Designing a minibinder against Nosema bombycis Urm1

The surface this binder covers on ubiquitin-related modifier 1 (Urm1) from Nosema bombycis is a patch of strands bearing leucine and isoleucine side chains. Acidic residues line one edge, and small glycines and serines another. The 91-residue binder lays its second and third helices across it. All structures and binding outcomes here come from computation, not experiment.

Target: MLVKFSGASNEELNRTPLVLPNSFKKIKDLFEFLSKEHPETRESFLEVDGRVKDGTLVIVDDQDWELLGSEEYELKGEDIILISSLHGG

Starting binder: HEEEEELSGEGKKERKIKKLKLKLKRKKILLKKLKRFFKFNYKNYMKQKKKGGSPFIINQIKETLELIEKLIKKTKRQIKELEKELRKAMA

A model of the two together, with the target as the first chain:
């Protein structure tokens, strides 16, 4: 699966999608892993525990994750895009 | 287990129409969110350019705007396709 971040202050996170195995059951499991193993995601996108920061748009294969059940959504190998609305600081 | 045993042809048509209407509503909500995200990022882009912000930061916001614009175009196309399918189903 590909996970793309847009709006990060970290250049490498914005530039290159992360390529991850399709081994995560729920999207919250993926985000907990990302927050832990890719701490650069914590600046603009994820809390320490993997919860998504306010003002972040999460798109799962062209759908807003909020309409799919948010944290409890069961992944099926989709590509994911996270976009921050809080870019300026 | 299905409680929706065989529906008549009219019942199947009605269910299809309801499903398409729901998909269309969800796509329109996404389009509104994307347009709002574009406005927020565009304001940040202009703010950084006006105060002479880092060229690196300005370029990153520009790339985000380009991504959002692509998503808007794609979502508009998907809405048109769903509207066409809905018209066919209602005919």
């Amino acid at each position: 699966m590909l996970v793309k971040f847009s709006g990060a202050s970290n250049e490498e996170l914005n530039r290159t999608p992360l390529v991850l195995p399709n081994s995560f059951k729920k999207i919250k499991d993926l985000f907990e892993f990302l927050s832990k193993e890719h701490p650069e995601t914590r600046e603009s996108f994820l809390e320490v525990d993997g919860r998504v920061k306010d003002g972040t748009l999460v798109i799962v294969d062209d759908q807003d994750w909020e309409l799919l059940g948010s944290e409890e959504y069961e992944l099926k190998g989709e590509d994911i895009i996270l976009i921050s609305s809080l870019h300026g600081g | 287990h299905e409680e929706e045993e065989e529906l008549s042809g009219e019942g199947k048509k009605e269910r299809k129409i309801k499903k398409l209407k729901l998909k269309l509503k969800r796509k329109k909500i996404l389009l509104k969110k994307l347009k709002r995200f574009f406005k927020f990022n565009y304001k940040n882009y202009m703010k950084q350019k006006k105060k002479g912000g880092s060229p690196f930061i300005i370029n990153q916001i520009k790339e985000t705007l380009e991504l959002i614009e692509k998503l808007i175009k794609k979502t508009k196309r998907q809405i048109k396709e769903l509207e066409k399918e809905l018209r066919k189903a209602m005919a």

Substitutions are always in the binder. Each design is built on, and compared with, the current lead.

The first design is N41->Y, in the second helix, where the asparagine only grazes target S84 and S85. The predicted interaction benefits, making this the current lead. The tyrosine rests on target G7 and hydrogen-bonds to the backbone of target S84. Glycine leaves its backbone exposed, which probably suits a flat ring.

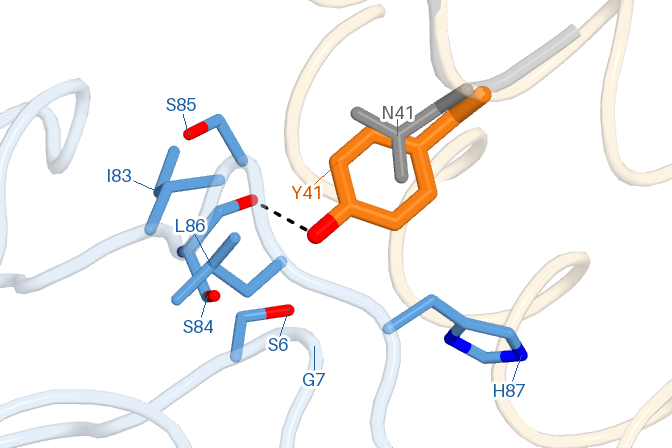
N41->Y near target G7, S84 and S85, with the old side chain gray, the new one orange and target residues blue. Only one of the repeated predictions is pictured each time, with dashes for its possible hydrogen bonds; the text goes by what most predictions agree on, which may be fewer bonds.

Next is F40->M + L67->F. Binder F40 lies against target S85, and binder L67, in the third helix, against target K4. The way I see it, the pair is a predicted gain for binding, and both substitutions carry forward. The methionine only brushes target S85, while the new ring spans target K4, S6 and I81. That broader coverage may outweigh the hydrogen bonds binder T64 loses, though neither substitution is tried alone.

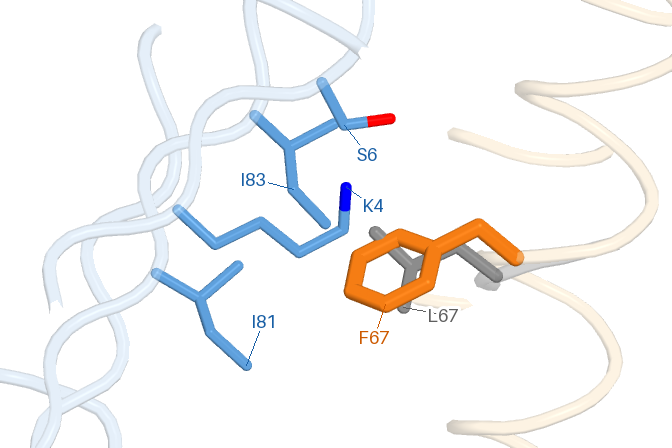
L67->F with target K4, S6, I81 and I83.

K19->R changes a second-helix lysine with no lasting target contact. For this variant, the computed affinity holds steady, and the lead stays. The arginine keeps the charge and makes no lasting contact either.

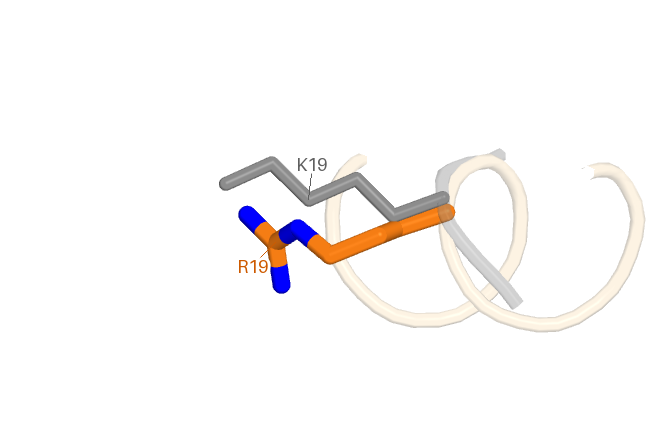
K19->R, with no target residue close enough to draw.

K47->R makes the same swap farther along that helix, at another lysine free of the target. In a word, the prediction is neutral. The arginine just reaches target G89, apparently too lightly to matter.

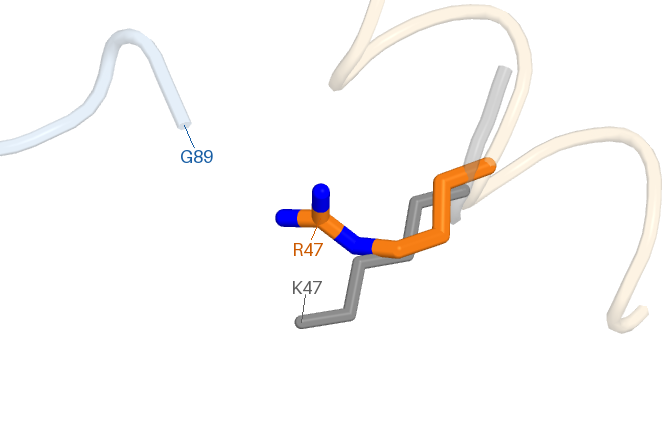
K47->R with target G89.

Y41->Q + N44->D replaces the tyrosine on target G7 and an asparagine skimming target H87 and G88. The modelled interaction suffers, so both are dropped. Glutamine keeps the backbone hydrogen bond to target S84 but leaves G7, and the aspartate makes only glancing contact. This suggests the ring offers something beyond its hydrogen bond, although the added charge could share the blame.

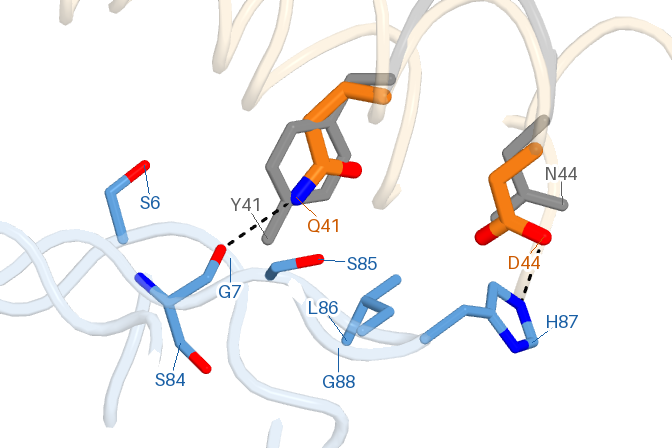
Y41->Q + N44->D with target G7, S84, H87 and G88.

In M40->Y + I68->W + L71->M, binder I68 starts out packed against target I83, while M40 brushes target S85 and L71 brushes target I59, I81 and I83. I read this as a large predicted loss. The model cannot place the binder reliably, so there are no new contacts to inspect. Crowding by the bulkier side chains is only a guess.

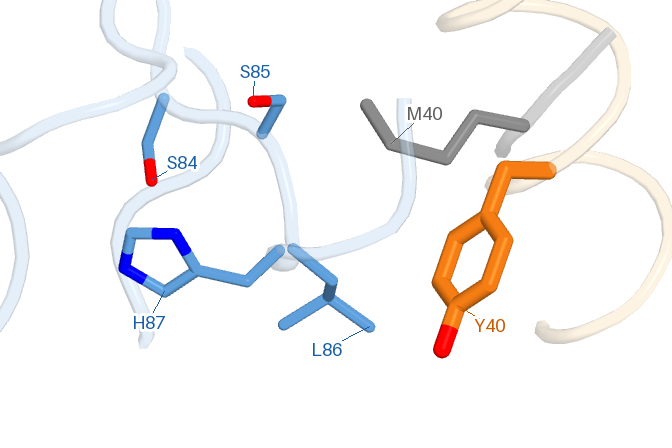
M40->Y with target S84, S85, L86 and H87.

K33->R + F56->W + F67->M alters a lysine that leans on target L57 and forms salt bridges with target D64 and E66, a ring on target E11, and the ring over target K4, S6 and I81. Predicted affinity declines sharply. Yet arginine keeps the salt bridges, tryptophan hydrogen-bonds to target E11, and methionine covers the old site plus target I83. The arginine does leave target L57, and binder Q60 loses a hydrogen bond to the backbone of target S9, but the contacts hardly explain so large a drop.

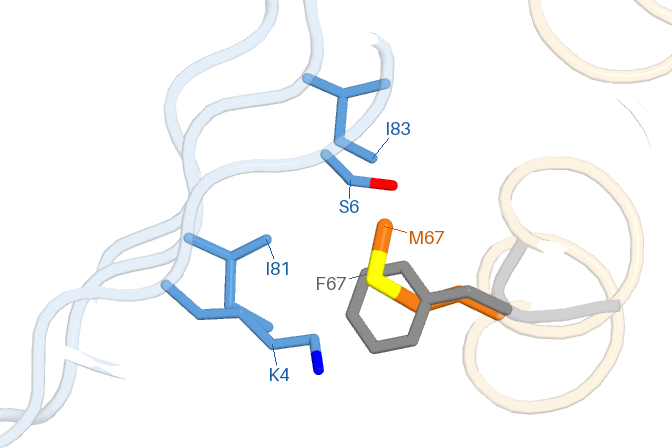
F67->M with target K4, S6, I81 and I83.

K27->Q + K33->S + F37->W takes on the salt-bridging lysine, another lysine that hydrogen-bonds to the backbone of target D62, and a ring seated on target L57, I83 and S85. My summary of the prediction: much worse. Tryptophan spreads onto target G55, T56 and S84, but the hydrogen bond and salt bridges disappear. Removing positive charge beside an acidic edge is plausibly costly, and the larger ring may also fit poorly.

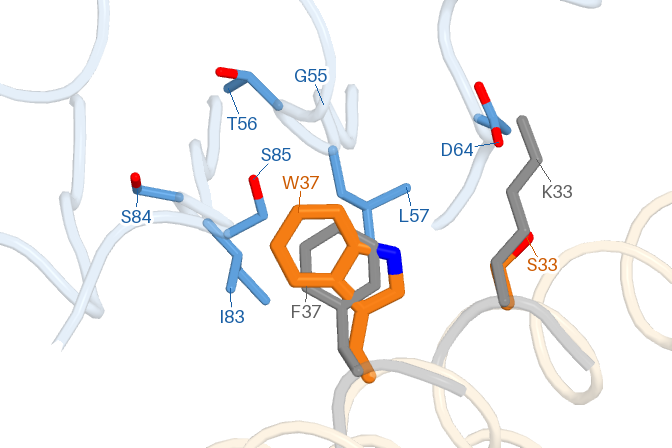
F37->W + K33->S with target G55, L57, D64 and I83.

R26->E + K33->V + Q78->S changes an arginine resting on target L67, the same salt-bridging lysine, and a third-helix glutamine hydrogen-bonded to target D62. The interaction is predicted to suffer. Glutamate still meets target L67 and valine meets target L57, but the salt bridges go and serine falls short of target D62. The likely trouble is fewer polar links and a less favorable charge beside the acids.

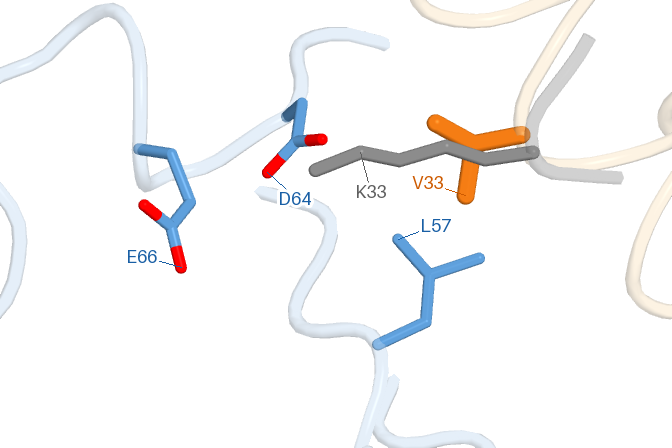
K33->V with target L57, D64 and E66.

K33->R + I68->S pairs that lysine with the isoleucine on target I83. To my eye, this is a heavy loss for modelled binding. Arginine again keeps the salt bridges while leaving target L57, and serine makes no lasting contact. Uncovering hydrophobic target I83 could be the cost, but the arginine cannot be ruled out.

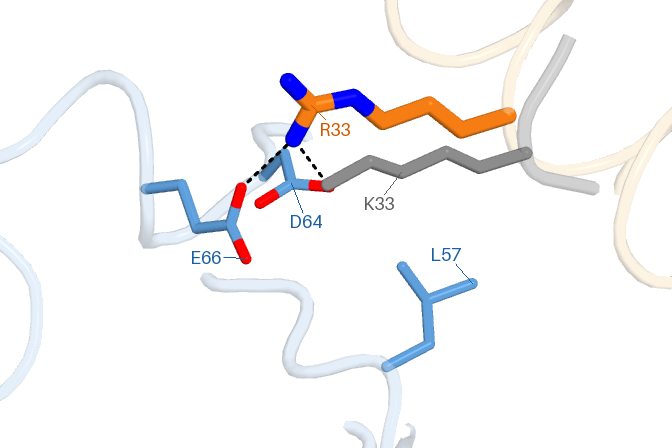
K33->R with target L57, D64 and E66.

K49->V replaces a second-helix lysine that does not engage the target. Expected affinity holds steady, and the lead is kept. Valine also stays clear, which presumably makes the lost charge unimportant.

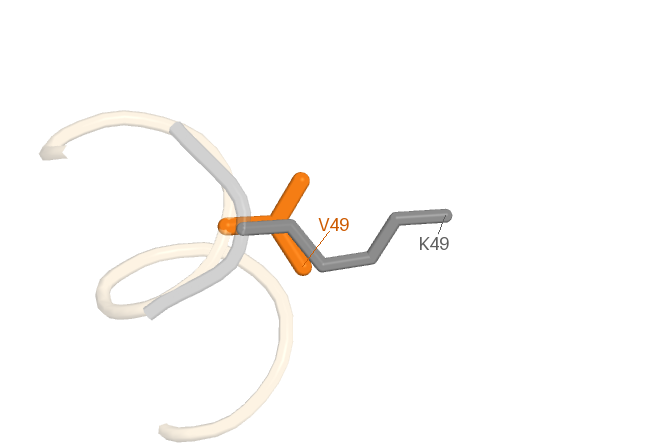
K49->V, with no target residue near enough to show.

L30->M changes a second-helix leucine nestled against target I59. If I had to sum up the prediction in a word, it'd be worse. Methionine keeps that contact and extends to target Q63 and D64, while binder L34 slips off target L57. With only one substitution, the effect is attributable: compact, branched leucine seems to fit better than a long, flexible chain.

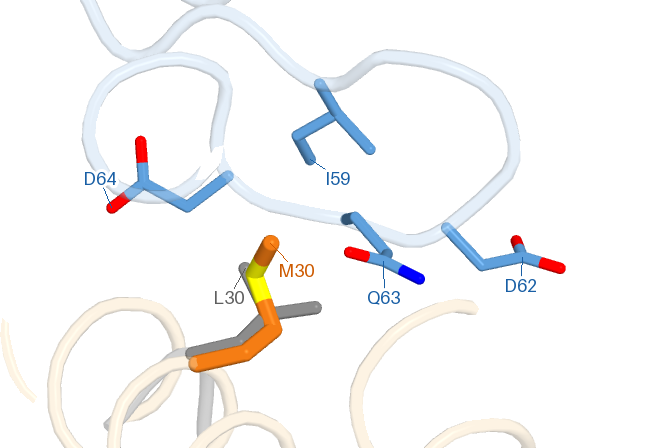
L30->M with target I59, D62, Q63 and D64.

L34->I + L71->Q alters the leucine on target L57 and the one grazing target I59, I81 and I83. The computed interaction is essentially unaffected, so neither is kept. Both new residues touch the target only lightly, while binder F67 picks up target I83. That may compensate, or these positions may simply be forgiving.

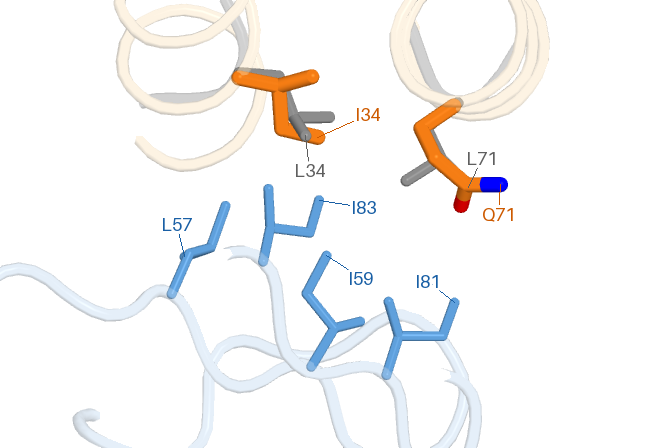
L34->I + L71->Q with target L57, I59, I81 and I83.

K80->E reverses a charge on the third helix, at a position without steady target contact. I see it as a non-event for predicted binding. The glutamate is probably too far from the target's acids to be repelled.

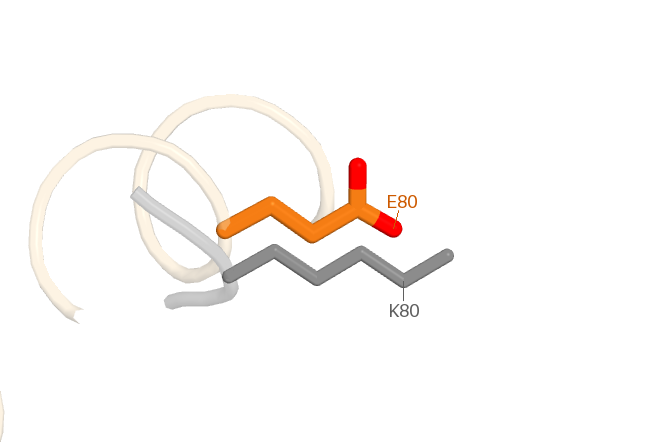
K80->E, with no target residue within drawing range.

R26->H + F56->A + E63->D changes the arginine on target L67, the ring on target E11, and a third-helix glutamate grazing target R15. Predicted affinity improves, and this becomes the current lead. Histidine stays on target L67, alanine gives up its contact, and aspartate sits near the like charge of target E11. These contacts do not explain the gain, though they suggest the ring at binder position 56 is dispensable.

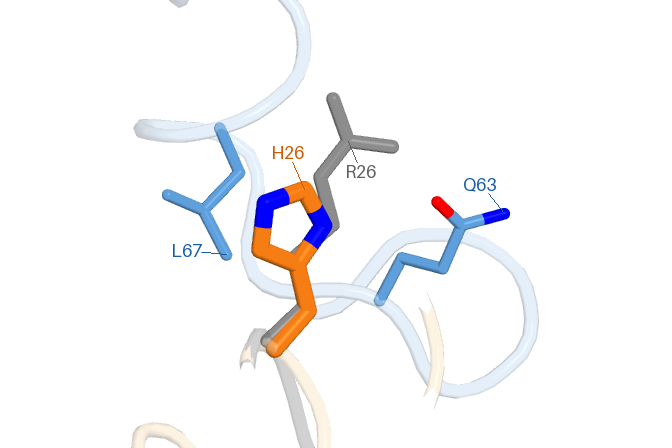
R26->H with target Q63 and L67.

L22->F + K27->G replaces a leucine that is clear of the target and the lysine bonded to the backbone of target D62. The one-word prediction is worse. Neither new residue holds a target contact. The lost hydrogen bond is a likely cause, and glycine also tends to destabilize helices.

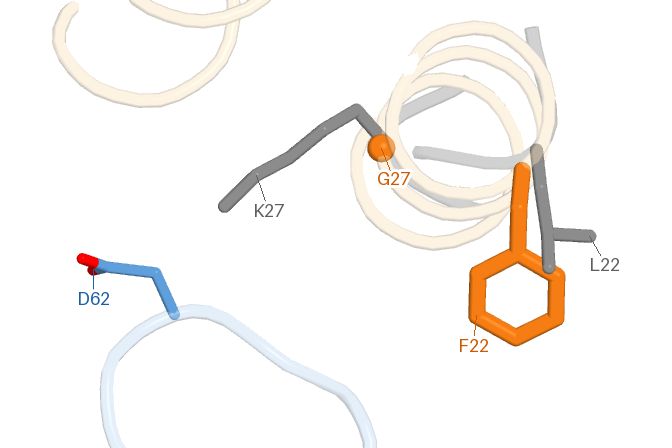
L22->F + K27->G with target D62.

H26->F + I68->F changes the residues lying on target L67 and I83, respectively. The modelled interaction suffers badly. Both rings keep those partners, so the contacts offer little explanation. Still, every design replacing binder I68 does far worse, always alongside other substitutions, which hints that both its shape and its hydrophobicity matter.

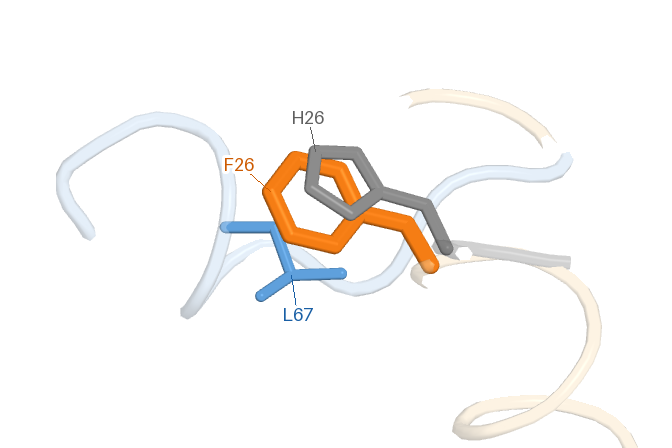
H26->F with target L67.

The best design overall carries R26->H + F40->M + N41->Y + F56->A + E63->D + L67->F. It is predicted to bind far better than the start, with a confidently modelled interface.

Final binder: HEEEEELSGEGKKERKIKKLKLKLKHKKILLKKLKRFFKMYYKNYMKQKKKGGSPAIINQIKDTLEFIEKLIKKTKRQIKELEKELRKAMA

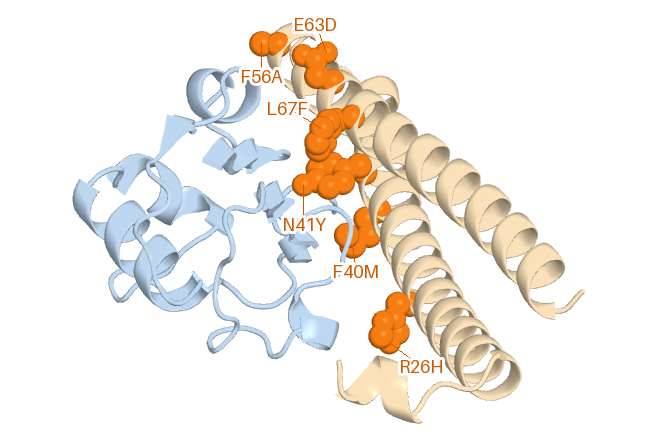
The final complex, with the target pale blue, the binder pale orange and side chains that differ from the start as orange spheres.

The predictions favor a close-fitting hydrophobic center: binder L30 on target I59, binder F37 on target L57 and I83, and binder I68 on target I83. Aromatic rings suit the flanks, with binder F67 across target K4, S6 and I81, and binder Y41 covering target G7 while hydrogen-bonding to the backbone of target S84. Only positions 30 and 41 in this group are tested by single substitutions.

Along the acidic edge, the models favor positive charges and hydrogen-bond donors: binder K33 for target D64 and E66, and binder K27, K74 and Q78 for target D62, though K74 is never varied. They argue against stripping out those polar links, or putting larger or more flexible side chains into the center just to touch more of the target. Swapping the outlying binder lysines at 19, 47, 49 and 80 makes little predicted difference.